Student: The target is a STAS/SEC14 domain-containing protein from Polyangium. What chemical problem does its site pose for a minibinder?

Tutor: It combines a strand whose backbone can take hydrogen bonds, a helical face with methionine, valine and leucine side chains, and several charged groups. A binder has to cover greasy surface without leaving polar atoms buried and unpaired. The structures and outcomes here are all computed rather than measured, so read every binding effect as a prediction.

Student: Here is the target sequence: MTLGDGVATCRVWRRPDVSRDVGAAYAREMVGMFQRVAREPALRVRGAVMDLREATLSWGPVTQAALGEMFTTLEAASRRIAVVAADNALQMMSISSLLKAHAPKFGRVFGSPDDAFRWAGMNRHAFG

And here is the 66-residue starting binder, our first working design: SDDDLIILTYYDIEEKDGKLYFHLEMIIEKKSGEIIIYKAIVYKRNGKWYMYIPEIEKEIKLADVN

Rank T9H/V42M against it: which binds more strongly?

Tutor: The starting design, by a wide predicted margin. Its T9 only grazes target T9, while V42, on its third strand, rests against target M33. The variant cannot be placed reliably, so its contacts are unknown. A longer methionine might crowd the helix, but either mutation could be responsible.

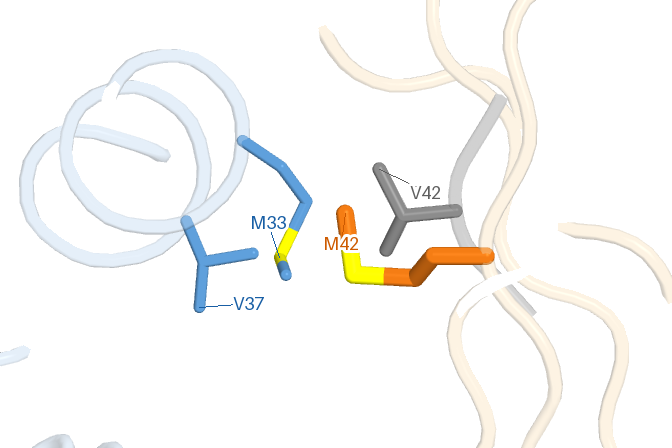
Binder V42M beside target M33 and V37, with the old side chain gray, the new one orange and target residues blue. Each close-up shows one of several predicted models, with close polar atoms joined by dashes; some don't hold up in repeat predictions, and the text doesn't count them.

Student: Suppose D2N/D64A were introduced. What would happen to binding?

Tutor: It is predicted to weaken. Binder D2, in a loop, forms a salt bridge with target R44, whereas neutral asparagine lies against G4 instead. Binder D64, also in a loop, brushes target R39, and alanine makes no lasting contact. Removing negative charges near these arginines plausibly costs attraction.

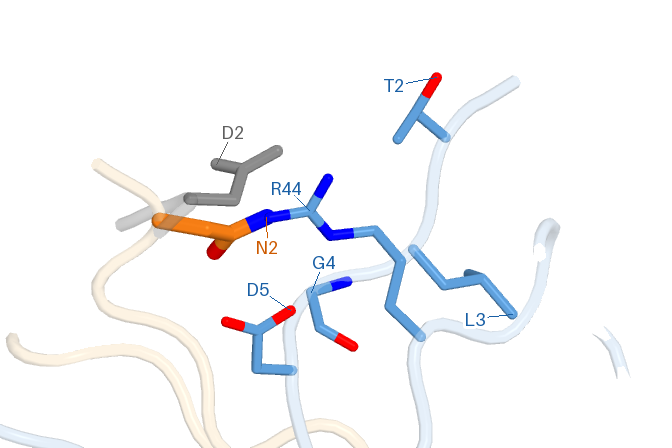
Binder D2N with target residues including G4, D5 and R44.

Student: Is D4E/V65I an upgrade?

Tutor: Yes, a predicted upgrade, and it becomes the working design. Loop residue 4 skims target G4 and D5 either way, with glutamate also brushing L3. In the binder's tail, isoleucine meets the same target residues as valine: Q35, R36, R39 and T73. Its extra carbon may fill that space better, though this trial doesn't separate the mutations.

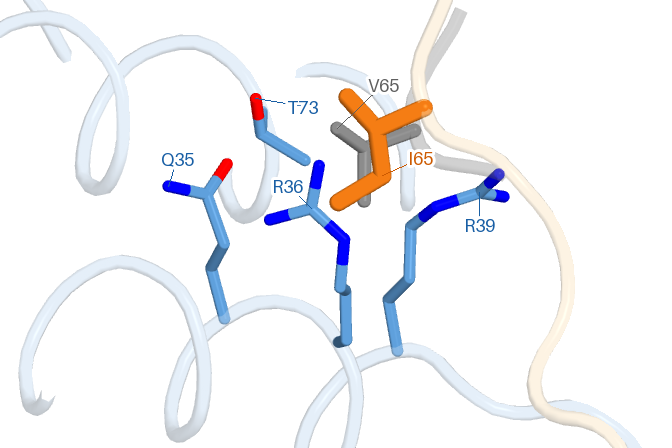
Binder V65I among target Q35, R36, R39 and T73.

Student: L8F/I13E would impair recognition of the target. True?

Tutor: True, and severely in the prediction. Both positions lie on the binder's first strand. L8 makes backbone hydrogen bonds with target V7 and T9 and nestles against A8 and L43; phenylalanine merely grazes F110 and D115, elsewhere on the target. Binder I13 touches target Y26, but glutamate finds no steady partner. Binder D64 also loses a backbone hydrogen bond to target R39. The bulky ring, the new charge or both may displace the binder.

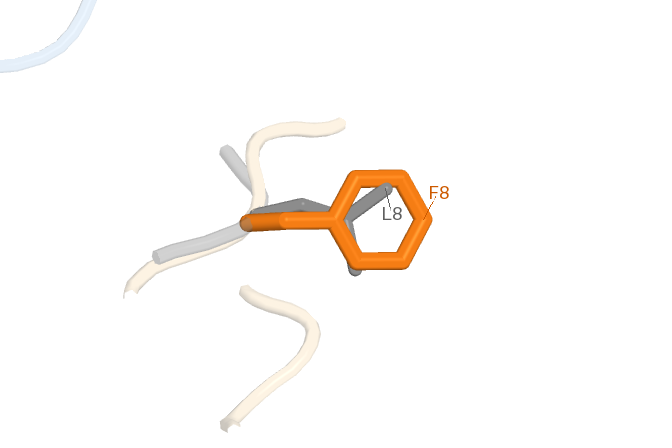
Binder L8F, with the old binder laid onto the new pose and no target residue close enough to draw.

Student: What's the binding outcome of E15Q/I65V?

Tutor: A predicted reduction. Binder E15, on the first strand, both hydrogen-bonds to target Y26 and lies against it; glutamine keeps only the bond. Valine at 65 retains target Q35, R36 and T73 but loses R39. That fits the idea that isoleucine's reach helps, although E15Q may contribute.

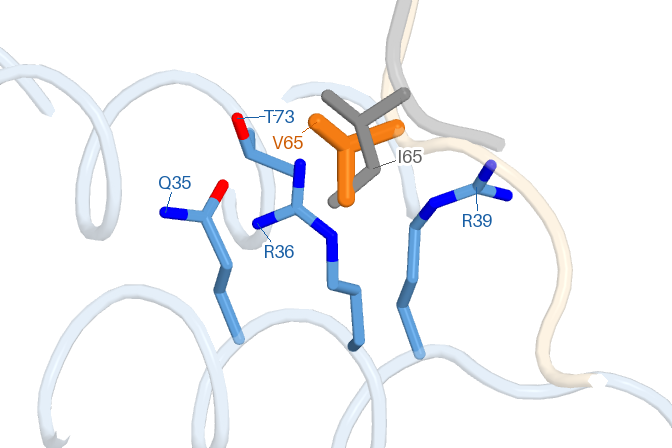
Binder I65V among target Q35, R36, R39 and T73.

Student: Which binds more strongly, L20S/K31G or the working design?

Tutor: The working design is predicted to be far stronger. Its L20, on the second strand, covers target Y26 and E29, while its loop residue K31 has no regular target contact. The variant has no dependable bound arrangement. Small, polar serine probably gives up useful packing, and glycine could also loosen the loop.

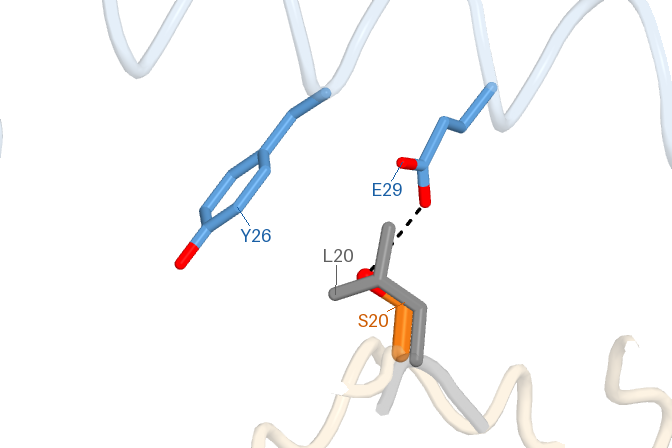
Binder L20S beside target Y26 and E29.

Student: Suppose we introduce E15Y/L62R. What happens?

Tutor: Binding is expected to weaken sharply. Binder E15 engages target Y26, and loop residue L62 leans on target E40. Arginine near glutamate might look attractive, but no convincing complex emerges to support a salt bridge. Losing leucine's packing or accommodating a large tyrosine could each be the difficulty.

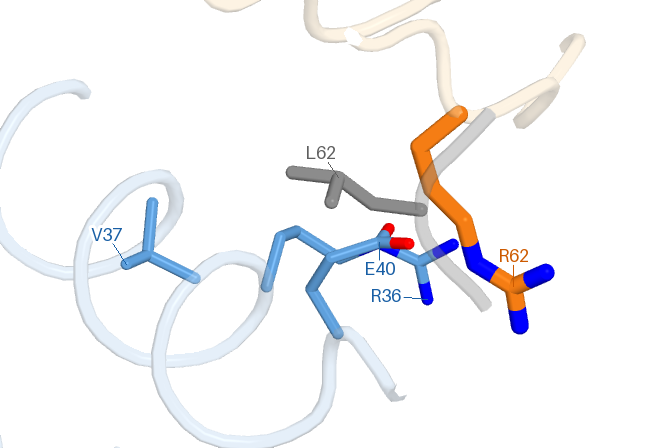
Binder L62R near target R36, V37 and E40.

Student: Is L8S/E15L an upgrade?

Tutor: No, a large predicted downgrade. Serine at 8 keeps the backbone hydrogen bonds to target V7 and T9 but loses the packing against A8 and L43. Leucine at 15 hardly reaches target Y26, and binder T9 loses its hydrogen bond to target T9. This suggests that strand pairing needs nonpolar support, though both mutations shed contacts.

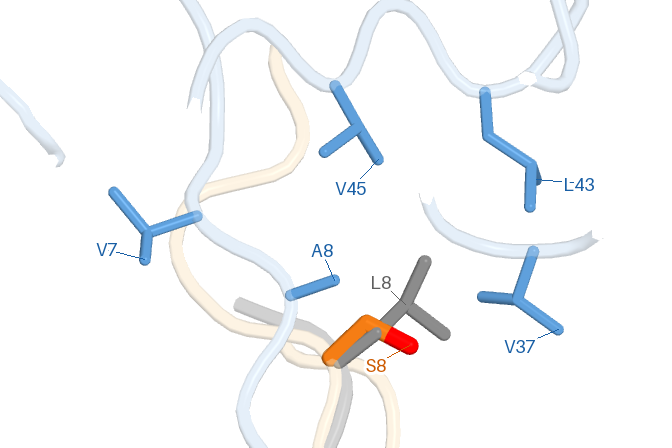
Binder L8S with target V7, A8, V37, L43 and V45.

Student: S1A/L62P would impair recognition. True?

Tutor: True, the modelled impairment is large. Binder S1, at the chain's tip, lightly touches target L3 and R44, and L62 sits against target E40. The variant's placement is too uncertain to read contacts from. Proline restricts the backbone and might distort the loop around 62, but S1A cannot be excluded.

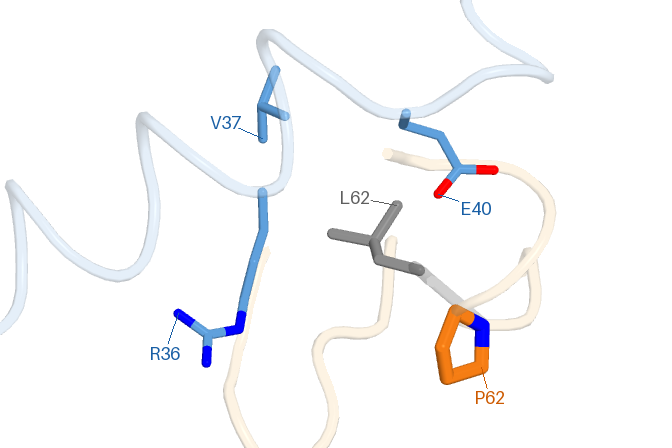
Binder L62P near target R36, V37 and E40, with the variant laid onto the earlier design's pose.

Student: What does L8V/F22V do to binding?

Tutor: It brings a steep predicted reduction. Binder L8 covers target A8 and L43, and F22, on the second strand, lies across target E29, M30 and M33. No trustworthy pose remains. Valine is still hydrophobic but smaller than either, so it may leave both patches underfilled.

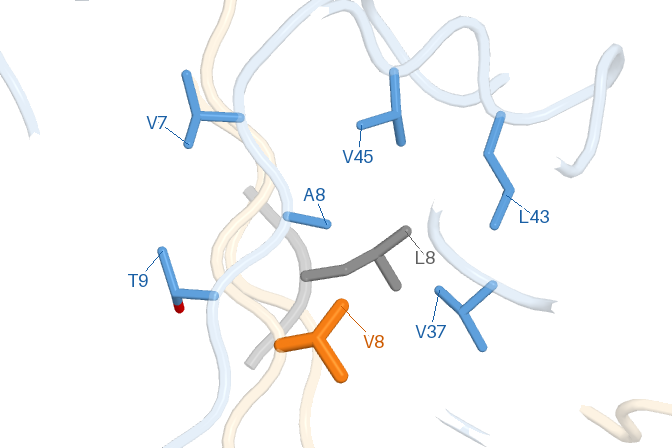
Binder L8V with target residues including V7, A8, T9 and L43.

Student: How does F22Y/K61R rank against the working design?

Tutor: Far below it in predicted binding. Binder K61, on the fifth strand, only skims target E40, whereas F22 presses against target E29 and the two methionines. Tyrosine's hydroxyl could be costly to bury there without a partner. That remains an inference, since the variant has no reliable pose and carries two changes.

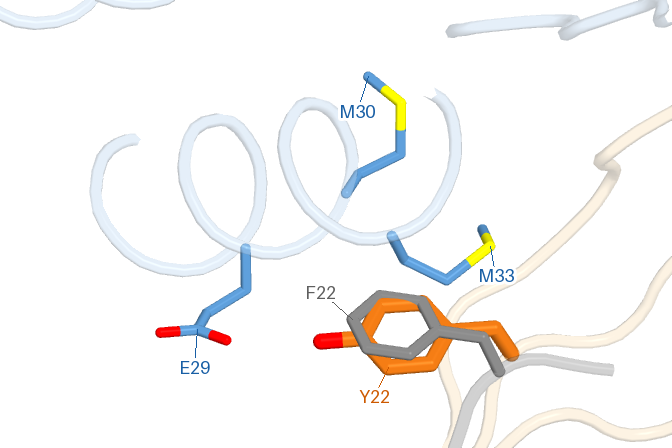
Binder F22Y beside target E29, M30 and M33.

Student: What would happen with S1D/Y10L?

Tutor: Binding would weaken, the prediction says. Binder Y10, on the first strand, pairs its backbone with target T9 and contacts C10, W13, M30 and M33. Leucine keeps all but W13, and aspartate at 1 loses serine's faint contacts. Binder L8 also comes away from target L43, and binder I13 from target Y26. The aromatic ring may help seat the whole strand.

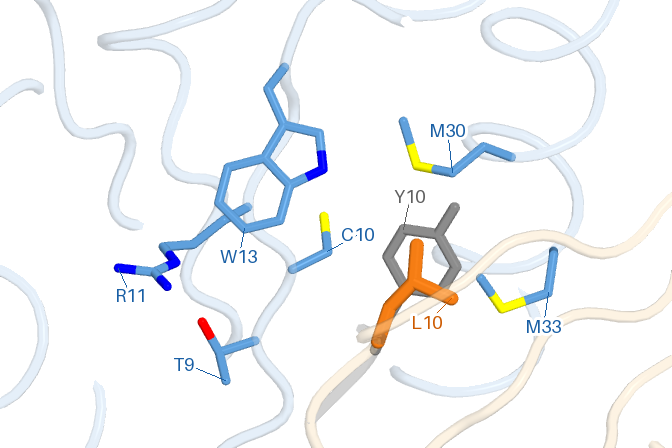
Binder Y10L with target residues including C10, W13, M30 and M33.

Student: Would L5I/I7T be an upgrade?

Tutor: Yes, a computed upgrade, and both first-strand mutations join the working design. Binder L5 only brushes target D5, while isoleucine settles against D5 and R124. Position 7 trades target F117 for G4. Binder I6 gains contact with target L43 but loses its backbone pairing with V7, and the hydrogen bond between the two chains' T9 residues goes too. The strand may sit better, but these mixed changes don't clearly explain the gain.

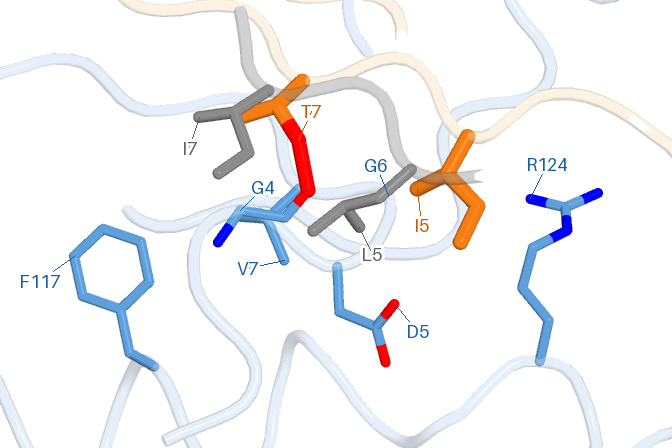
Binder L5I/I7T with target residues including G4, D5, F117 and R124.

Student: True or false: S1Y/L20V would impair recognition?

Tutor: True, as modelled. Binder S1 now makes a backbone hydrogen bond to target R44, and tyrosine holds no steady contact. Valine at 20 keeps target Y26 but loses E29, perhaps because it is shorter. Binder I65 picks up target Q35, apparently without making up the difference.

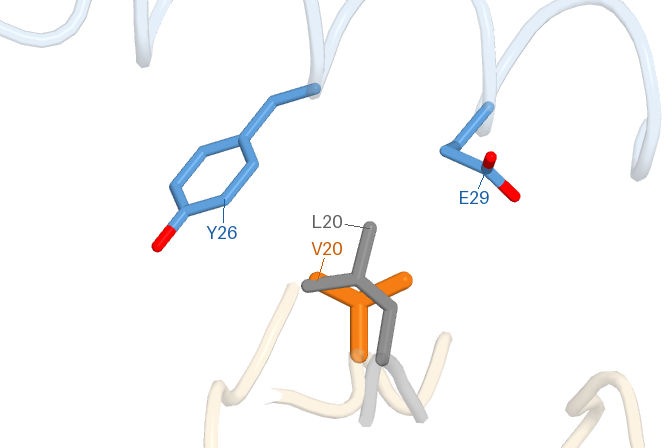
Binder L20V beside target Y26 and E29.

Student: What's the binding outcome of E4D/E15V?

Tutor: A predicted improvement, so both are carried forward. Binder E4 has no stable contact at this stage, while the restored aspartate gains a backbone hydrogen bond to target R44. Valine at 15 gives up the hydrogen bond to target Y26 but still rests against it. That bond therefore seems dispensable here, though either mutation could supply the gain.

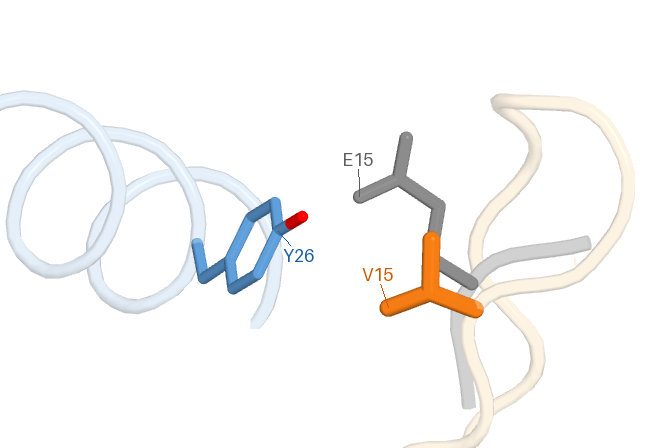
Binder E15V beside target Y26.

Student: Rank I27Y/I65Q against the working design.

Tutor: The working design has much stronger predicted binding. Its I27, on the second strand, touches target L3; tyrosine loses that contact, as does binder I35. Its I65 fits against target R36, R39 and T73, whereas glutamine offers only a hydrogen bond to R36. That polar link seems a poor exchange for packing lost in both places.

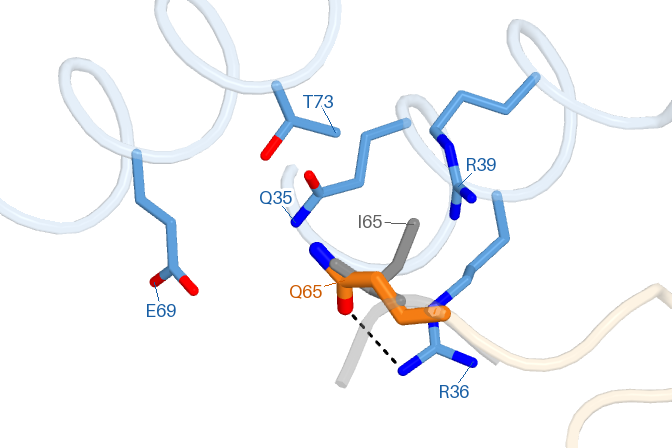
Binder I65Q with target Q35, R36, R39, E69 and T73.

Student: Which design comes out best overall?

Tutor: The one carrying L5I/I7T/E15V/V65I, with position 4 back at aspartate. It is predicted to bind far better than the start, and its modelled interface is confident. Its sequence is: SDDDIITLTYYDIEVKDGKLYFHLEMIIEKKSGEIIIYKAIVYKRNGKWYMYIPEIEKEIKLADIN

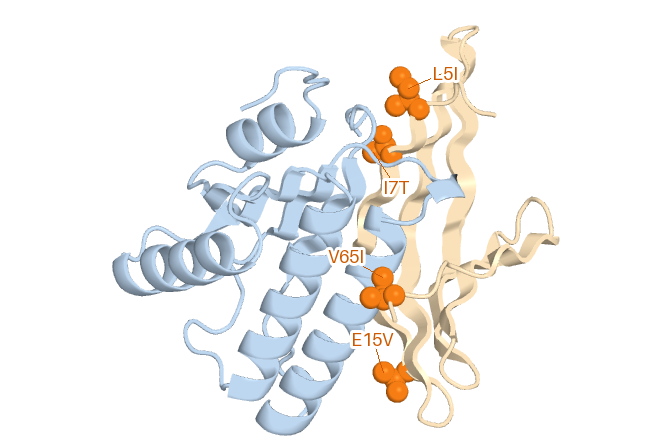
The whole final complex, with the target pale blue, the binder pale orange and side chains that differ from the start as orange spheres.

Student: So what does this target want from a binder?

Tutor: The predictions favor a paired strand backed by well-fitted hydrophobic side chains, though every trial changes two positions, so individual preferences are inferred. Binder L8 and Y10 bond to the backbone of the target's strand, with leucine reaching target A8 and L43 and the aromatic ring reaching W13, M30 and M33. Along the target helix, the favored binder residues are phenylalanine at 22, leucine at 20 and isoleucine at 13, with compact valine acceptable at 15. Binder V42 and W49 also cover target M33, and binder K44 forms a salt bridge with target E29.

At the edges, the predictions favor binder S1, D2 and D4 making backbone hydrogen bonds to target R44, and nonpolar binder side chains elsewhere: I27 against target L3, L62 against E40, and I65 against R36, R39 and T73. Even charged target residues offer carbon chains to pack against.

The changes that accompany weaker predicted binding are the ones to avoid: shrinking binder 8, 10, 20 or 22, enlarging 8, 27 or 42, adding polarity at 13, 22 or 65, removing the charges at 2 and 64, and putting arginine or proline at 62.